# Designing a minibinder against S-ribosylhomocysteine lyase

The binder covers a stretch of β-sheet on S-ribosylhomocysteine lyase, where hydrophobic and acidic side chains lie close together, along with neighbouring loops. All structures and binding outcomes here are computed predictions, with no affinity measurements behind them.

Target sequence: MAEETAEKPVVESFQLDHTKVKAPYVRYIDTETGPHGDVISNYDLRLTQPNKQAIPTGGLHTIEHTIAVLLRERIPGYIDCSPFGCRTGFHLLTWGTHPTEEVAKALKESLEFIAYKATWDDVPATTEKSCGNYRDHSLFTAKEWAKQILEEGISSDPFERKVV

Starting binder, 66 residues: MTEAERYFLEVRRLNRLFARTGDSSYFYEAEAVYYEFDAKYYDDYEDMDLLNRAEALVKIYSYLNQ

Backbone model:
């Protein structure tokens, strides 16, 4: 699998074939370089199989708020983690570039905390002042989906299972 | 090349022009192209990866612009 070759044929599709990936996984997407040489990398943190399952909005929202803190603590240069519109995963943005195995381990540890240790005290920004849709949270759902994702295993590769 | 692919490539082209020239007008133009892309394709499952990548590019370049 050509995960990060510098060369990509012009005639190939620029789209991910969602039928060929096996979630859960971490996928390196690309890196961009700014006008002053700073580098930001983009990763696909895919939690559920595309076209098969989408995380219910309350659970996804609770995961989003909690995982932002957990990944910031575990990934050097963490910038942002935002859900996909299809509710199957998140974008992760970082300064610099990290091996997908390291990102996958950080994701695994974060989901383990959500699944087995988190309480409402661990979910930030759940008040009317701090959240634009503060009622749309479910810790129970977040925990149940985190457990399912962990049971399936988080691969460091989107196409061949390399569970961390 | 599909219409969605043209949108994605234009967002990327404009942001990379911003990076090369330092001219923020390219960044704002890329943002406008992304919003049109999103408006047309927000629930288009077939093109969702490209839309997600375009969204990420706009966010990436907002950080690189600062």
């Amino acid at each position: 699998m050509a995960e990060e070759t510098a060369e990509k044929p012009v005639v190939e599709s620029f789209q991910l074939d969602h039928t060929k990936v096996k979630a859960p996984y971490v996928r390196y997407i690309d890196t961009e370089t700014g006008p002053h040489g700073d580098v930001i990398s983009n990763y696909d943190l895919r939690l559920t199989q595309p076209n098969k399952q989408a995380i219910p909005t309350g659970g996804l929202h609770t995961i989003e708020h909690t995982i932002a803190v957990l990944l910031r603590e575990r990934i050097p240069g963490y910038i942002d983690c935002s859900p996909f519109g299809c509710r199957t995963g998140f974008h992760l943005l970082t300064w610099g570039t990290h091996p997908t195995e390291e990102v996958a381990k950080a994701l695994k540890e974060s989901l383990e905390f959500i699944a087995y240790k988190a309480t409402w005290d661990d979910v930030p920004a759940t008040t009317e002042k701090s959240c634009g849709n503060y009622r749309d949270h479910s810790l129970f759902t977040a925990k149940e989906w985190a457990k399912q994702i962990l049971e399936e295993g988080i691969s460091s590769d989107p196409f061949e299972r390399k569970v961390v | 090349m599909t219409e969605a692919e043209r949108y994605f490539l234009e967002v990327r082209r404009l942001n990379r022009l911003f990076a090369r020239t330092g001219d923020s007008s390219y960044f704002y133009e890329a943002e406008a192209v992304y919003y049109e892309f999103d408006a047309k394709y927000y629930d288009d499952y077939e093109d969702m990866d490209l839309l997600n990548r375009a969204e990420a590019l706009v966010k990436i370049y907002s950080y690189l612009n600062q």

The binder's helix 3 initially supplies most contacts, laying Ile60, Tyr63 and Leu64 around target Ile40. Helix 1 adds Leu9 against target Phe14 and a salt bridge from Arg16 to target Glu32. Each round modifies the baseline, the best design so far.

## The sheet and its margins

Round 1 combines A19I, L50I, L57K and L64Y. Binder Ala19 rests on target Gly34, Leu50 on Phe14 and Gln15, Leu57 on Glu32, and Leu64 on a patch including Gly34 and Ile40. The set is predicted to be strongly deleterious. No reliable pose emerges; enlarging both side chains near target Gly34 may cause crowding.

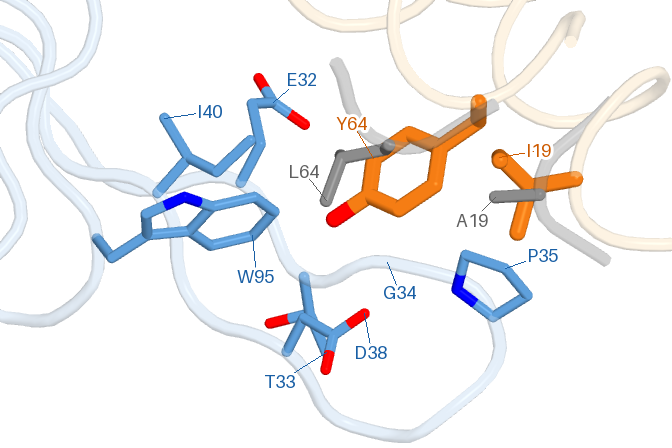
L64Y and A19I near target Glu32, Gly34 and Ile40, with old side chains gray, new ones orange and target residues blue. The close-ups each come from a single predicted structure, whose polar contacts are dashed; a bond that most other predictions lack is treated as absent in the text.

Round 2 tries A19L, Y45F and Y63V. Binder Ala19 meets target Gly34, Tyr45 grazes Asn51 and Cys86, and Tyr63 covers Ile40, Ile79 and Trp95. The variant is predicted to bind more weakly. Leu19 adds target Pro35 and Phe45 reaches His18, but Val63 misses Ile79, and binder Lys59 releases target Asp80 and Ser82. These losses may outweigh the gains.

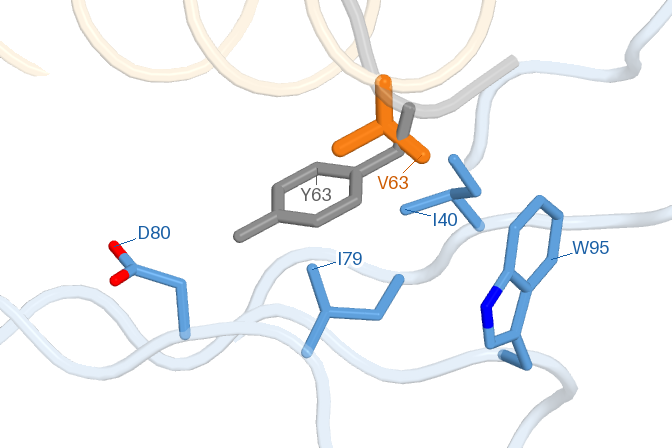
Y63V beside target Ile40, Ile79, Asp80 and Trp95.

Round 3 brings Y45H, N52F and L64F, replacing the binder's loosely engaged Tyr45, Asn52 on target Phe84 and His91, and Leu64 by target Ile40. The predicted effect is neutral. In a shifted pose, Phe64 extends to target Pro35 and Trp95, while binder His45 and Phe52 lack stable partners and salt bridges disappear, perhaps cancelling the extra packing.

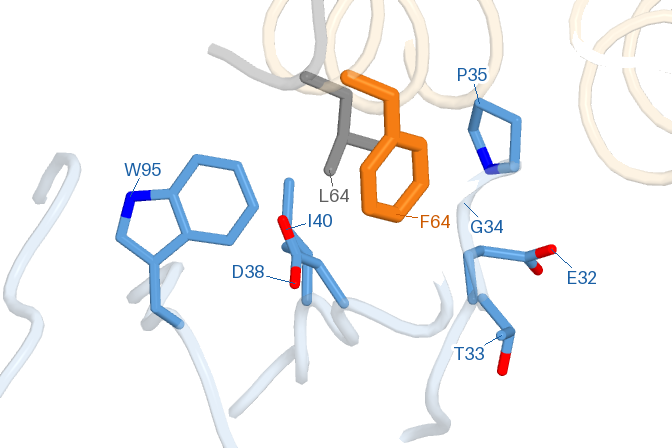
L64F among target Glu32, Pro35, Ile40 and Trp95.

Round 4 pairs A19G, opposite target Gly34, with R53D. Binder Arg53 forms a salt bridge with target Asp30, touches Ile29 and hydrogen-bonds to the Phe14 backbone. The pair is predicted to be neutral. The binder moves, and Asp53 hydrogen-bonds to target Thr141 and the Gly58 and Gly59 backbones, possibly compensating despite the like charge of nearby Asp136.

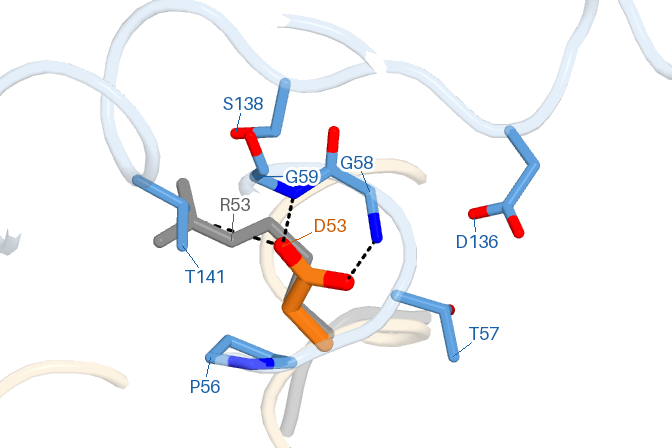
R53D near target Gly58, Asp136 and Thr141, with the old binder overlaid on the new pose.

Round 5 makes E5V, A19G, Y41K and Y42F. Binder Glu5 skims the target's Phe14 loop, Ala19 meets Gly34, and neither tyrosine has a lasting contact. Predicted binding is about unchanged. The new residues contribute little contact, but binder Arg12 and Arg16 reach target Ala6, which may offset contacts lost by binder Asp49 and Leu50.

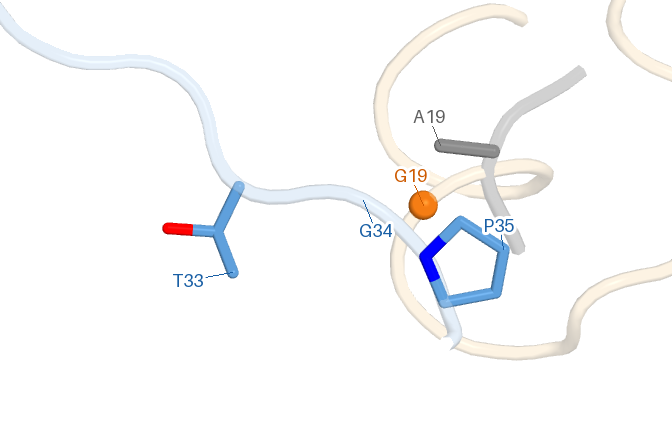
A19G opposite target Thr33, Gly34 and Pro35.

## The middle of helix 3

Round 6 introduces Y45S, D49T and A56W. Binder Tyr45 and Ala56 touch the target only lightly, whereas Asp49 bonds to the target's Leu16 backbone and Arg27. This set, too, is predicted to be neutral. Trp56 settles on target Ser82, His91 and Leu93 while Thr49 disengages, suggesting an even trade.

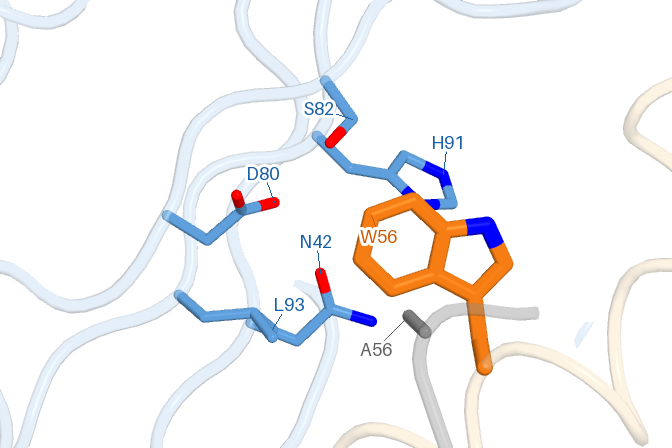
A56W beside target Ser82, His91 and Leu93.

Round 7 applies A19Y, N52V, R53Q and L64Q, whose original residues contact target Gly34, His91, Asp30 and Ile40, respectively. Binding is predicted to be much weaker. The binder cannot be placed with confidence, though polar glutamine at 64 plausibly suits the Ile40 patch poorly.

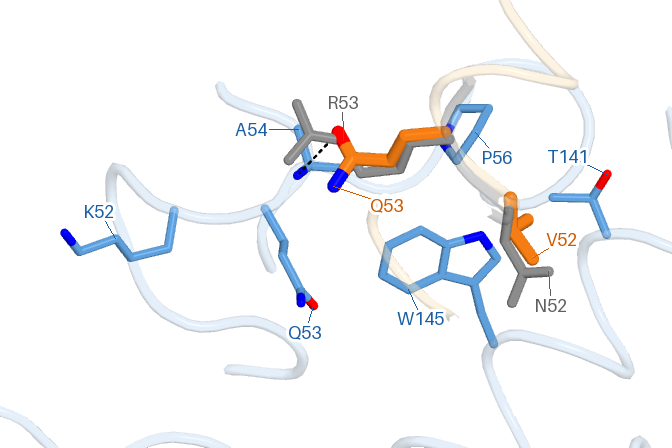
R53Q and N52V near target Lys52, Pro56 and Trp145, with the old binder overlaid on the new pose.

Round 8 tests Y41G, D49E, N52S and A56T. Binder Tyr41 has no stable partner, Asp49 holds target Leu16 and Arg27, Asn52 lies on Phe84 and His91, and Ala56 brushes Asn42 and His91. The design is predicted to bind much more tightly, and all these changes enter the baseline.

The new side chains themselves hardly touch the target. Instead the pose shifts, bringing binder Phe8 onto target Val11, Phe18 onto Pro35, and Arg12 into a salt bridge with Glu12. Better seating of helix 1 may explain the gain, but no single change can be credited.

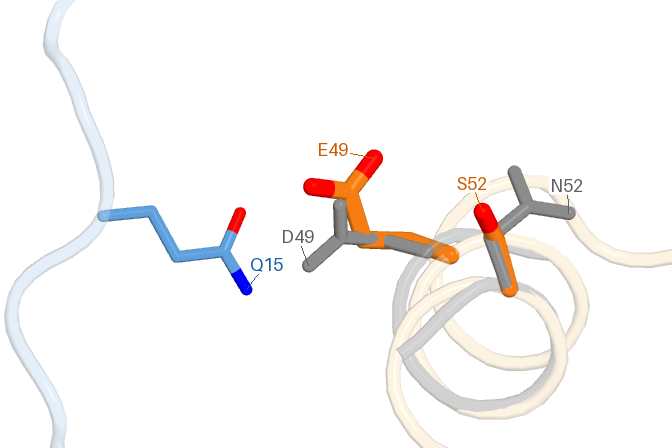
D49E and N52S with target Gln15, the old binder overlaid on the new pose.

Round 9 revisits A19G, Y45F and R53D. In this baseline, binder Ala19 grazes the target around Gly34, Tyr45 is unengaged, and Arg53 skims target Val11 and Glu12. The combination is predicted to be beneficial and is carried forward.

With another shift, Phe45 lies against target His18 and Cys86, binder Glu49 hydrogen-bonds to His18, and binder Arg16 pairs with target Asp30. These contacts probably matter more than the faint ones made by Gly19 and Asp53. Each change appeared earlier in a neutral or deleterious set, so context seems important.

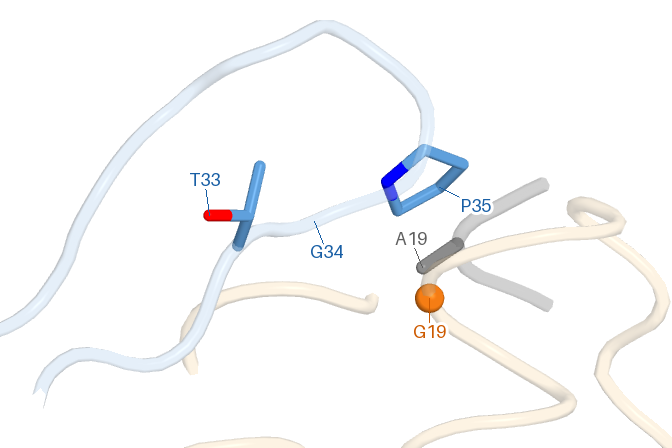
A19G alongside target Thr33, Gly34 and Pro35.

## The far end of helix 3

Round 10 substitutes T56H, I60R and L64N. Binder Thr56 sits on target His91, Ile60 on a patch including Ile40 and Leu93, and Leu64 on one including Ile40 and Trp95. The prediction is strongly deleterious. The binder docks differently, with His56 on target Pro56, Arg60 near the like-charged target Arg87, and Asn64 free. Losing hydrophobic anchors is a likely cause.

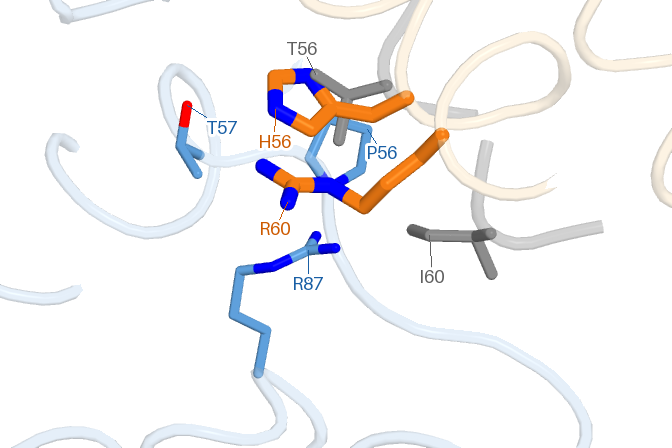
I60R and T56H near target Pro56, Thr57 and Arg87, with the old binder overlaid on the new pose.

Round 11 combines S52D, T56A, L57M and L64F. Binder Ser52 and Thr56 contact target His91, while Leu57 and Leu64 share target Glu32. The outcome is predicted to be neutral. Asp52 hydrogen-bonds to the target's Gly85 backbone, Ala56 and Met57 keep the existing partners, and Phe64 spreads further. Extra contact area apparently need not improve predicted binding.

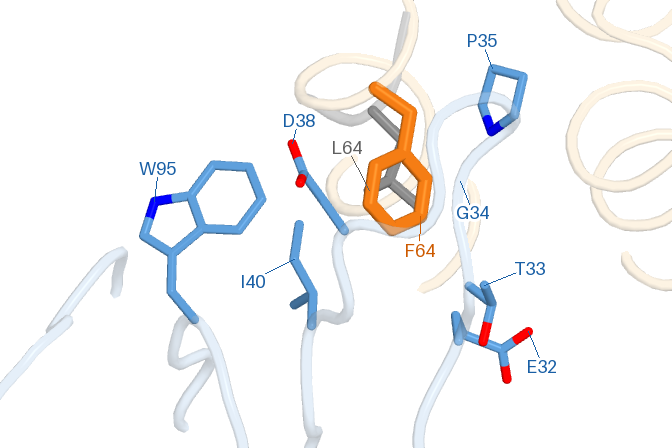
L64F against target Gly34, Pro35, Ile40 and Trp95.

## Helix 1 and the flanking contacts

Round 12 pairs E5Q with S62G. Binder Glu5 only brushes target Gln15, and Ser62 has no persistent contact. The variant is predicted to bind more tightly and becomes the baseline. Gln5 rests on target Phe14 and hydrogen-bonds to Gln15, while binder Glu46 gains a hydrogen bond to target His18. An uncharged amide may suit this loop better, although a contribution from the noncontacting Gly62 cannot be excluded.

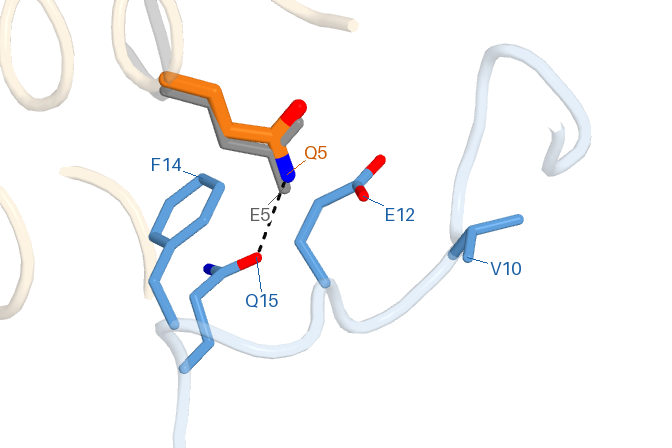
E5Q near target Glu12, Phe14 and Gln15.

Round 13 tries E46F, K59Y and I60V. Binder Glu46 bonds to target His18, Lys59 to Asp80 and Ser82, and Ile60 nestles against Ile40 and Leu93. Much weaker binding is predicted, with no dependable pose. Removing polar partners while shortening a central hydrophobic residue could account for this.

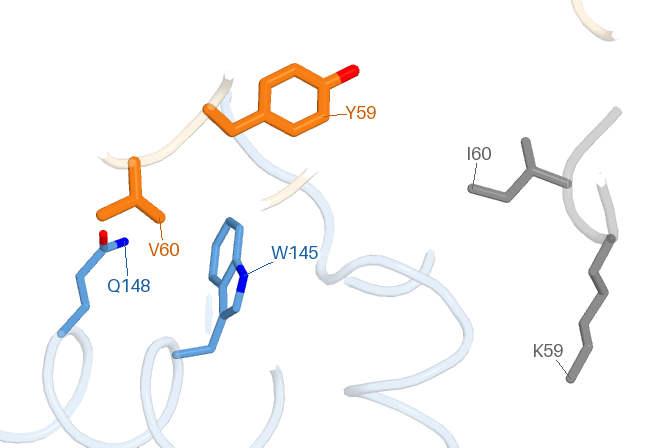
I60V and K59Y near target Trp145 and Gln148, with the old binder overlaid on the new pose.

Round 14 makes L9E, G19A, T56A and L64M. Binder Leu9 touches target Phe14, Gly19 skims Gly34, Thr56 meets His91, and Leu64 covers the Ile40 patch. Together they are predicted to be strongly deleterious. The pose is uncertain, but placing a charge against the Phe14 ring is a reasonable suspect.

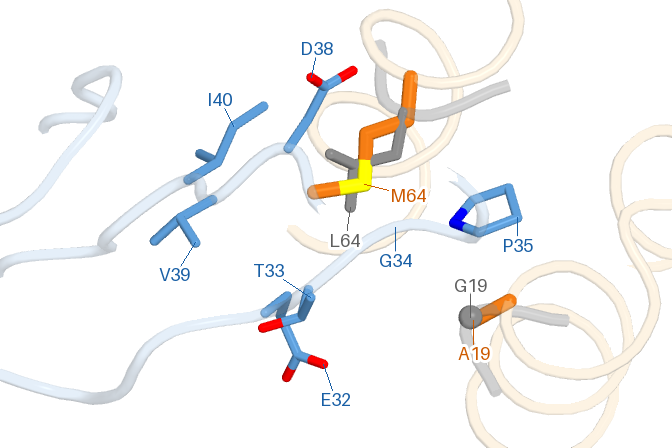
L64M and G19A around target Gly34, Asp38 and Ile40.

Round 15 brings F8S, G19T and E49L. Binder Phe8 leans on target Phe14, Gly19 lies near Gly34, and Glu49 bonds to target His18 and Arg46. The design is predicted to bind far more weakly. No convincing pose remains, perhaps because aromatic packing and a salt bridge are removed together.

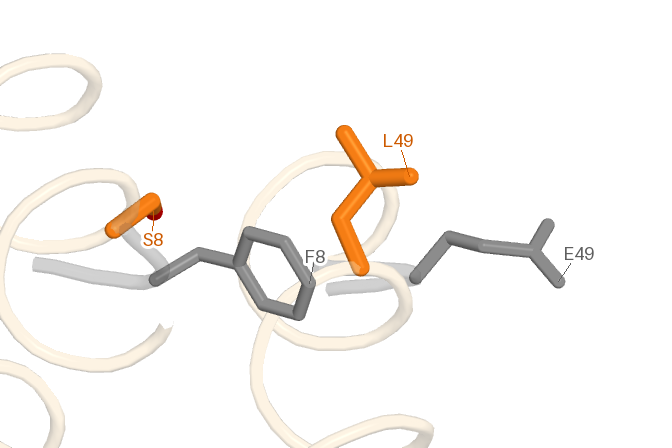
E49L and F8S, with the old binder overlaid on the new pose.

Round 16 applies R20K, Y35N, Y42F and L64F. Of the binder residues replaced, only Leu64 steadily touches the target, around Ile40. The set is predicted to be strongly deleterious and yields no trustworthy pose. The contacts do not explain this, since L64F also appeared in neutral sets.

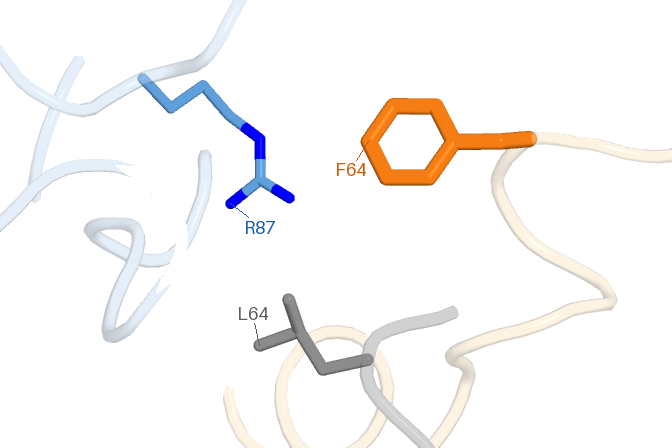
L64F near target Arg87, with the old binder overlaid on the new pose.

## The whole interface

The best design comes from round 12 and is predicted to bind much more tightly than the start. It carries E5Q, A19G, Y41G, Y45F, D49E, N52S, R53D, A56T and S62G.

Final sequence: MTEAQRYFLEVRRLNRLFGRTGDSSYFYEAEAVYYEFDAKGYDDFEDMELLSDAETLVKIYGYLNQ

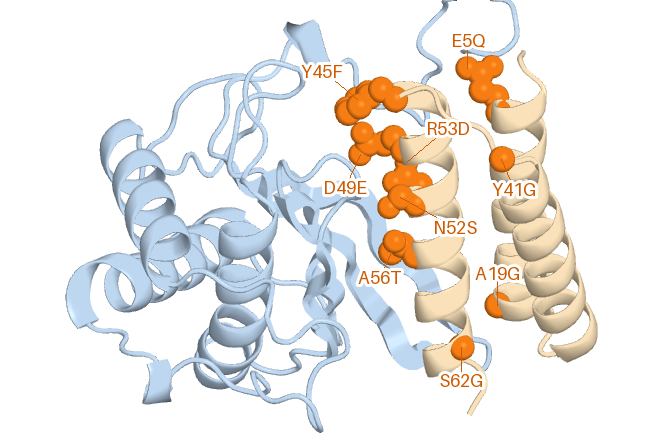
The final complex, with the target pale blue, the binder pale orange and side chains that differ from the start as orange spheres.

The predictions favor a binder with hydrophobic Ile60 and Leu64 and aromatic Tyr63 over the target's Ile40 patch. Around target Phe14 they favor nonpolar Phe8 and Leu9 with an amide at position 5, and at target His18 a phenyl ring at 45 with glutamates at 46 and 49. Positive binder residues complement the sheet's acids: Arg16 for target Asp30 and Glu32, and Lys59 for target Asp80.

The best model keeps binder positions 19, 52 and 56 small, although bulk at 52 or 56 appears in neutral sets. The predictions argue against polar or charged residues at 8, 9, 60 and 64, enlarging 19, trimming 63, or removing the polar contacts of 46, 49 and 59. Because changes always come in groups, each of these preferences remains an inference.